# A nanobody on the helical face of a histidine phosphotransferase

The nanobody covered a mostly helical surface of a histidine phosphotransferase from Betaproteobacteria, where aromatic and aliphatic side chains lay among polar and charged ones, with a short loop at one edge.

Target sequence: MPHRSSKFKHFSPKAMLEDLMDSPEVVQNVLTYFISWQDDVAKELLSAADPADTLRLQRIAHSLRGTLAQLHADTGAQLASALELTCKQAATVPPSLPNDLHAELVAVANEANLYLQASKH

Starting nanobody: QVQLQESGGGLVQPGGSLRLSCAASGSIKGMFEMGWYRQAPGKQREQVATINNDGKTTYADSVKGRFTISRDNAKNTVYLQMNSLKPEDTAVYYCNALAEYDKWSFAFSWGQGTQVTVSS

Structures and outcomes alike were computed: a prediction, not an assay, decided each verdict. Numbering runs sequentially along each chain, without an antibody scheme. Residues belong to the nanobody unless marked as the target's.

## CDR3 against the target helices

Design 1 introduced D102L, W104Y, S105G and F106Y into the third binding loop, CDR3. D102 and S105 had bordered target S63, W104 had covered target V41, R59 and I60, and F106 had nestled among target V30, Y33, F34, W37 and T67. The set was predicted to be severely damaging. No reliable complex emerged; glycine may have loosened the loop while both its aromatic contacts were changing.

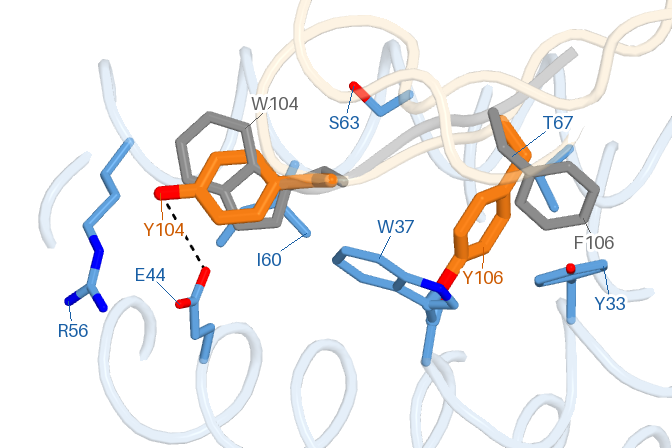
F106Y and W104Y near target Y33, W37 and I60, with old side chains gray, new ones orange and target residues blue. In every panel, a dashed line is a polar contact in that particular model; the text goes by what most predictions agree on, which may be fewer bonds.

Design 2 combined F32V and E33Y in CDR1 with W104N and S105T. F32 had leaned on target Y33 and E33 had hydrogen-bonded to target N29, while W104 and S105 had met target I60 and S63, respectively. This was predicted to be damaging. The nanobody's placement became uncertain, perhaps because two contacting rings were gone.

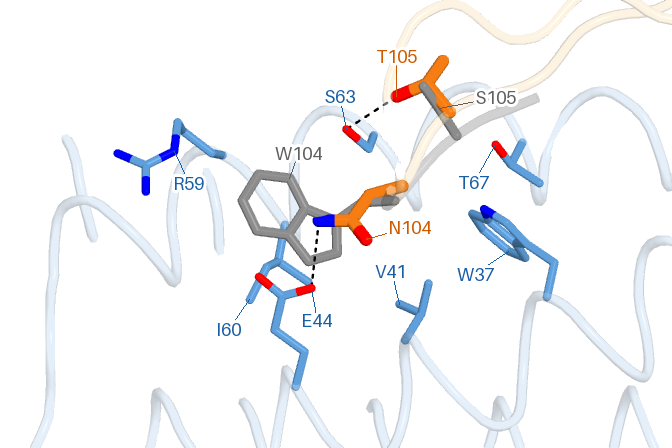
W104N and S105T near target V41, I60 and S63.

Design 3 carried E33H, D102N, W104S and F108Y. The first three positions had faced target N29, S63 and V41, respectively, and F108 had touched target L20, V26 and V30. The combination was predicted to be strongly damaging and gave no trustworthy arrangement. Serine probably could not replace tryptophan's broad surface, though any of the four mutations may have contributed.

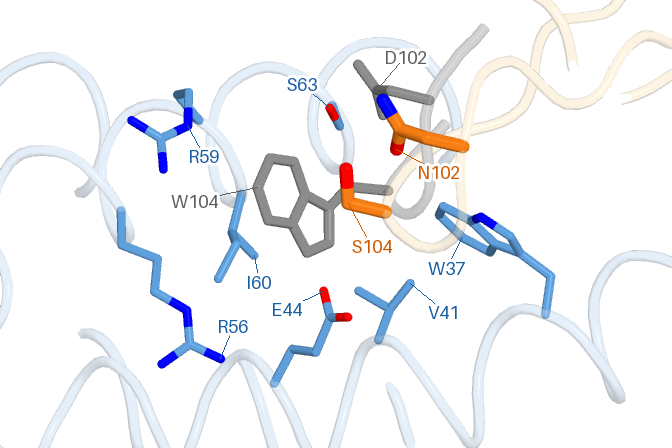
W104S and D102N beside target V41, R59 and S63.

Design 4 paired W104Y, at the contact with target V41, R59 and I60, with F108V, at target L20, V26 and V30. Predicted to be advantageous, it replaced the start as the best design so far. Y104 kept tryptophan's partners and added target E44 and S63. V108 released target V26 but retained the backbone hydrogen bond to target Q70. Tyrosine may have suited its partly polar surroundings, although neither mutation was tested alone.

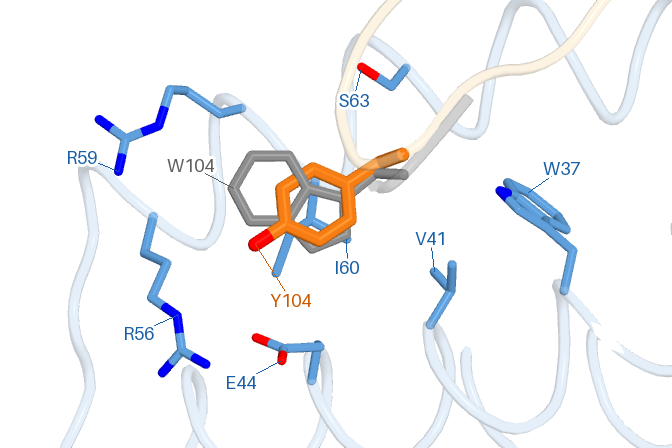
W104Y among target V41, E44, I60 and S63.

Design 5 made L98M and K103R. L98 had rested against target V30 and Y33, and K103 had formed a salt bridge with target E44. The pair was predicted to be damaging. Yet M98 also reached target N29, and R103 kept the bridge while adding a backbone hydrogen bond to target W37. The contacts did not explain the decline.

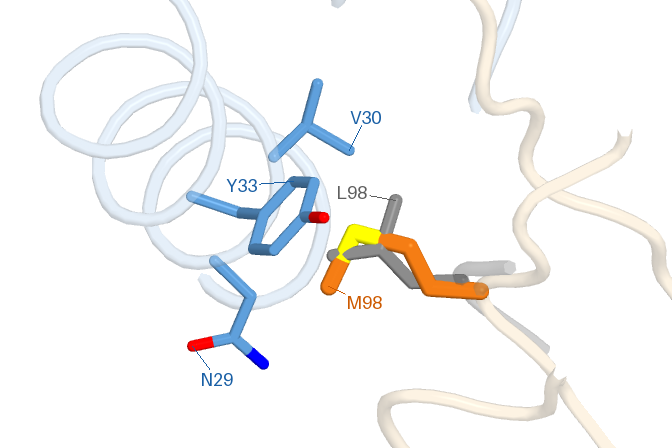
L98M beside target N29, V30 and Y33.

In design 6, N96M replaced a residue that had grazed target V26, and Y104S replaced the ring spanning target V41, E44, R59, I60 and S63. Together they were predicted to be highly damaging. The complex could not be modelled with confidence, plausibly because serine left that helical patch uncovered.

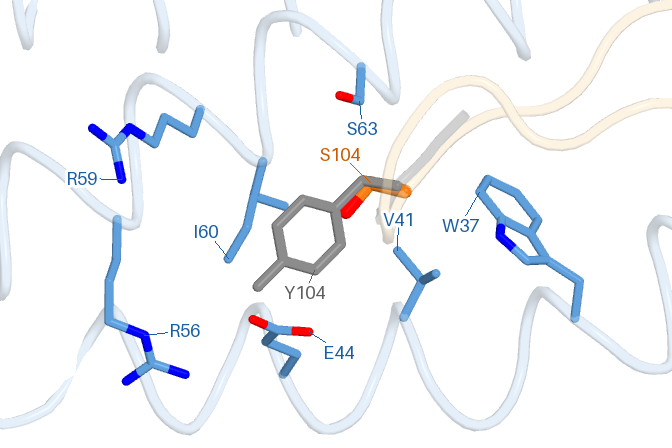
Y104S among target V41, E44, R59 and I60.

## Around target N29, Y33 and Q70

Design 7 joined E33D with A107Y. E33 had hydrogen-bonded to target N29, and A107 had brushed target Q70. The mutations were predicted to be tolerated, with no clear change, and were not kept. The shorter D33 lost steady contact, whereas Y107 lay against target G66 and Q70, so a loss and a gain may have cancelled.

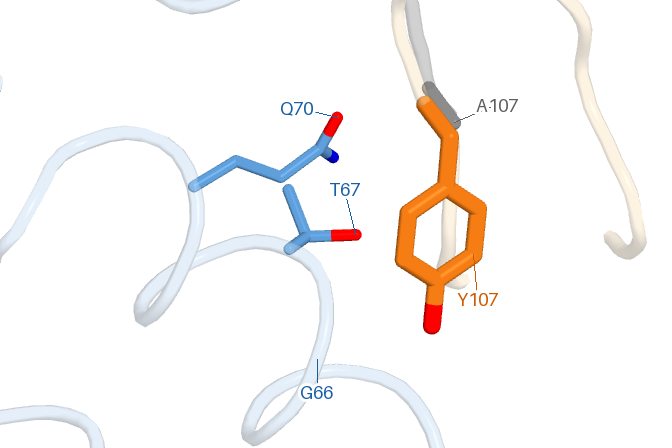
A107Y beside target G66, T67 and Q70.

Design 8 comprised E33S, E100D, Y104H and A107L. E100 had lacked a steady partner, while E33 had engaged target N29, Y104 the patch around target V41, and A107, faintly, target Q70. The result was predicted to be damaging. D100 and H104 made hydrogen bonds to target Y33 and E44, respectively, but these apparently did not offset the lost bond to target N29 and lost packing against target R59 and S63.

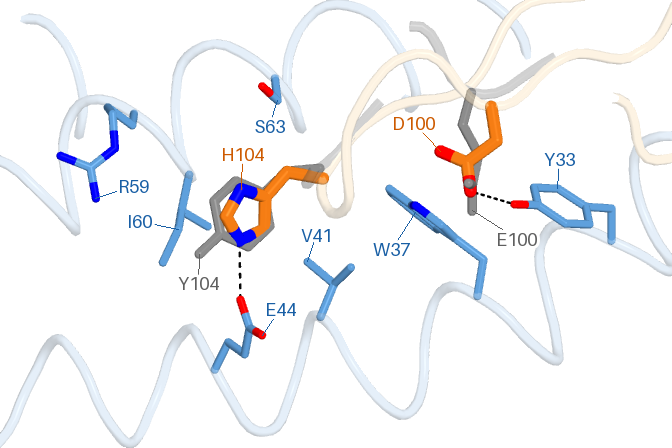
Y104H and E100D near target Y33, V41 and E44.

Design 9 brought E33D, N52L, F106V and A107M. N52, in CDR2, had made no lasting contact, E33 and A107 had faced target N29 and Q70, and F106 had filled the space between target V30, F34, W37 and T67. This set was predicted to be severely damaging, leaving the binding geometry unresolved. Valine may have been too short for that hydrophobic pocket.

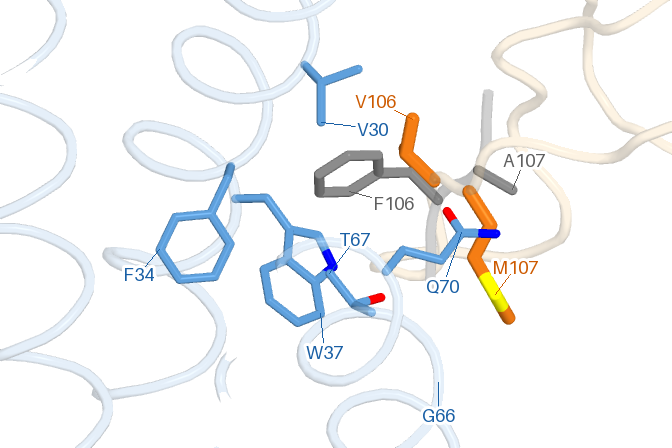
F106V and A107M near target F34, W37 and Q70.

Design 10 made N96R and S105A, where N96 had skimmed target V26 and S105 had hydrogen-bonded to target S63. These were predicted to be damaging. R96 pressed against target V26, and A105 touched target S63 without the bond. V108 and W110 lost target V30 and M21, respectively, suggesting that the bulky arginine disturbed nearby packing.

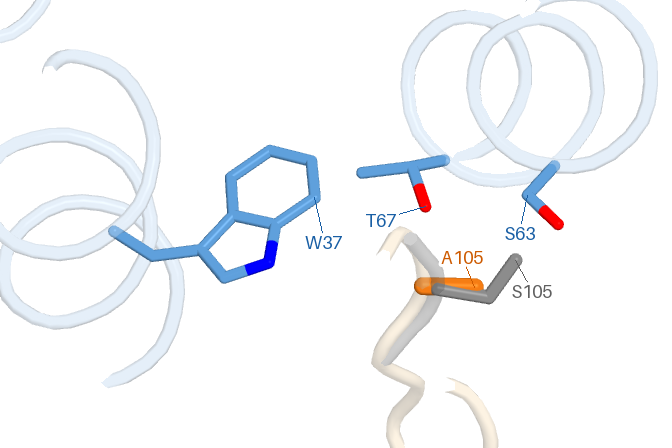
S105A beside target W37, S63 and T67.

Design 11 combined F32W, E33D, N96D and L98G. F32 and L98 had both contacted target Y33, E33 had bonded to target N29, and N96 had just reached target V26. The group was predicted to be strongly damaging, and no dependable placement was found. Glycine may have left a cavity and made the base of CDR3 too flexible.

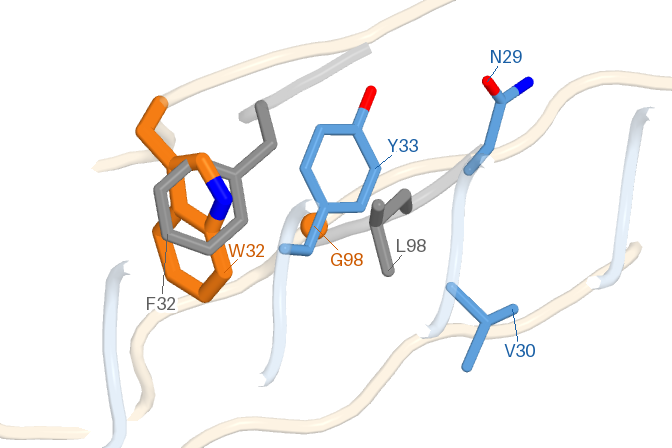
L98G and F32W beside target N29, V30 and Y33.

Design 12 carried F32H, L98P, S105Y and V108T. F32 and L98 had shared target Y33, S105 had bonded to target S63, and V108 had touched target L20 and V30. Predicted to be highly damaging, it yielded no credible complex. Proline could have distorted the backbone, while histidine and threonine made hydrophobic contacts more polar.

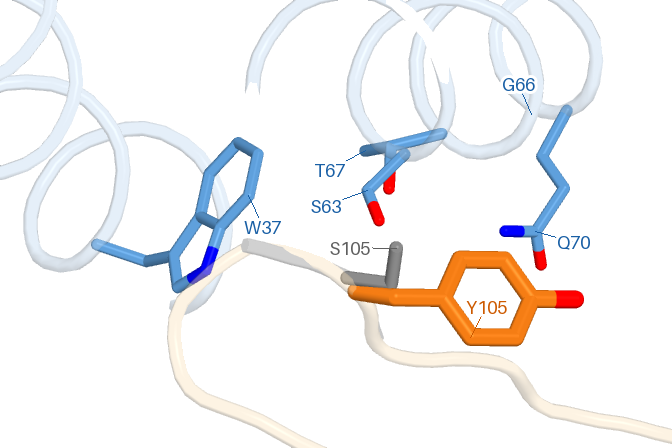
S105Y near target S63, G66 and T67.

## The aromatic pocket and its rim

Design 13 paired L98I with F106Y. L98 had contacted target V30 and Y33, and F106 had occupied the pocket lined by target F34 and W37. The pair was predicted to be advantageous and was carried forward. I98 added target N29, while Y106 exchanged target F34 and W37 for packing with target Y33 and Q70. Y104 now touched target W37, so the gain may have reflected resettling across the loop.

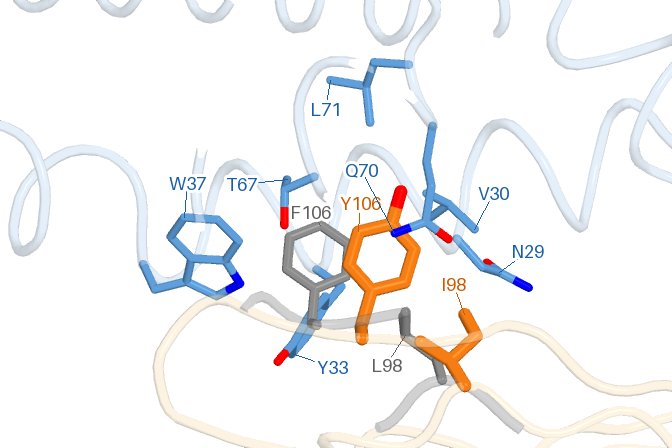
F106Y and L98I among target N29, Y33, T67 and Q70.

Design 14 introduced K29S, Y101P, S105L and Y106L. K29 and Y101 had lacked stable partners, S105 had bonded to target S63, and Y106 had met target V30, Y33, T67 and Q70. The four were predicted to be advantageous, giving a new best design so far. L105 lay over target G66, and L106 reached target F34 and W37, its backbone hydrogen-bonding to target T67 and Q70. Leucine plausibly fitted the pocket well, and proline may have steadied the loop.

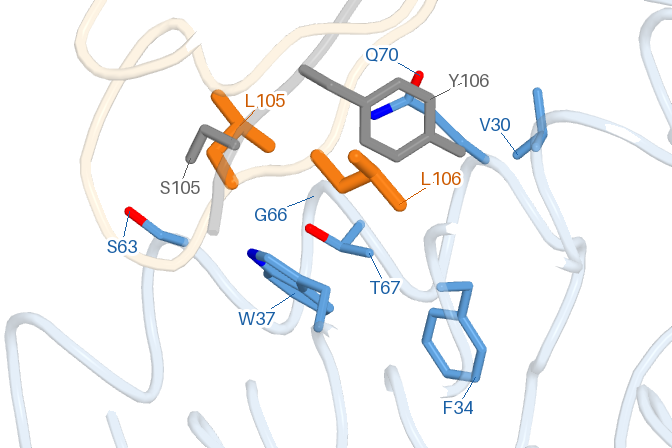
Y106L and S105L near target F34, W37 and G66.

Design 15 made E33L, Y104K, A107R and V108F. E33 had hydrogen-bonded to target N29 and Y33, and Y104 to target E44; A107 had grazed target Q70, and V108 had touched target L20 and V30. The combination was predicted to be severely damaging. No reliable contacts could be read, but losing both the glutamate's bonds and the tyrosine ring was a likely cause.

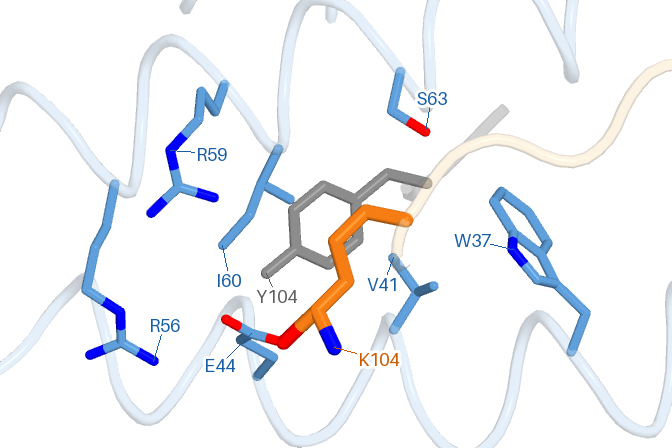
Y104K among target V41, E44, R59 and I60.

Design 16 combined F32L, N52T, D102N and A107R. F32 had rested against target Y33 and W37, while the others had only brushed target Y33, S63 and Q70, respectively. Predicted to be advantageous as a group, all four were kept. L32 retained target Y33, and the other three stayed peripheral. In the framework, Q44 gained contact with target P24 and R45 a backbone hydrogen bond to target S23, suggesting a shift in how the nanobody sat.

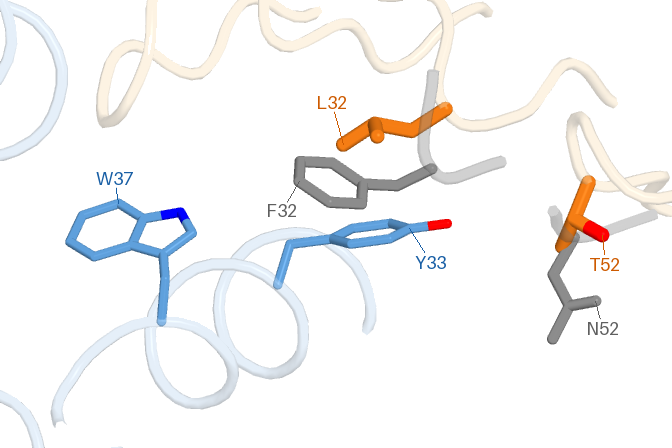
F32L and N52T beside target Y33 and W37.

Design 17 carried I98V, Y104F, L106I and R107K. I98 had touched target N29 and Y33, Y104 had hydrogen-bonded to target E44, L106 had filled the aromatic pocket, and R107 had skimmed target G66 and Q70. The set was predicted to be damaging. F104 packed more widely and I106 stayed in the pocket, but K107 had no steady partner and V98 lost target N29. Hydrogen bonds from position 104 to target E44 and from Q47 to target N29 disappeared, perhaps outweighing the added packing.

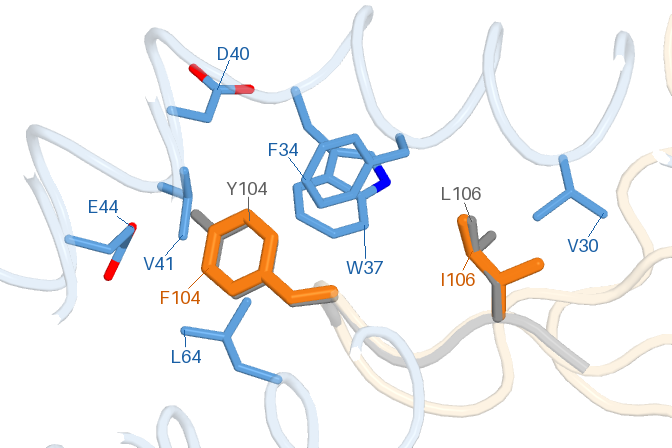
Y104F and L106I among target F34, W37, V41 and E44.

## The interface as a whole

Design 16 was the best overall, and its accumulated mutations were predicted to be strongly advantageous relative to the start, with a confidently modelled interface. It carried K29S, F32L, N52T, L98I, Y101P, D102N, W104Y, S105L, F106L, A107R and F108V.

Final nanobody: QVQLQESGGGLVQPGGSLRLSCAASGSISGMLEMGWYRQAPGKQREQVATITNDGKTTYADSVKGRFTISRDNAKNTVYLQMNSLKPEDTAVYYCNAIAEPNKYLLRVSWGQGTQVTVSS

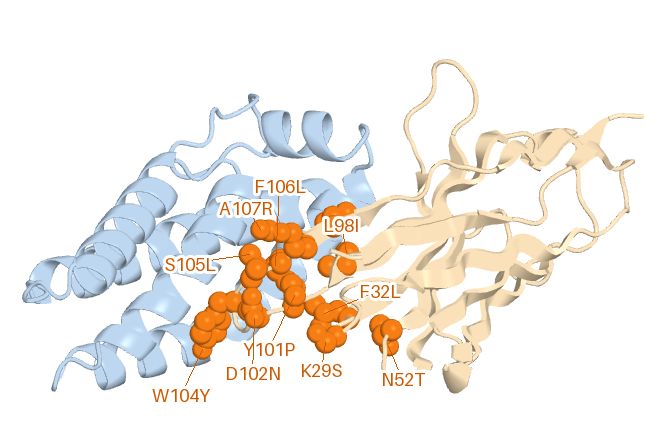
The final complex, with the target pale blue, the nanobody pale orange and side chains that differ from the start as orange spheres.

Because mutations always came in groups, preferences at single positions remained inferences. The predictions favored an interface carried by CDR3, with tyrosine at 104 offering a ring to target W37 and V41 and a hydroxyl to target E44, which also paired with K103. They favored leucine at 106 among target Y33, F34 and W37, leucine at 105 over target G66, and valine at 108 against target L20.

Around target N29 and Y33, the favored arrangement was aliphatic L32 and I98 beside a hydrogen-bonding E33. Framework residues Y37, R45 and W110 covered the edge at target M21 and V26.

The predictions disfavored designs that replaced Y104, put valine at 106, placed glycine or proline at 98, or altered N96, and no design that replaced E33 improved. Extra contacts alone did not ensure a gain: the favored designs combined moderately sized hydrophobic side chains with polar links to target N29 and E44.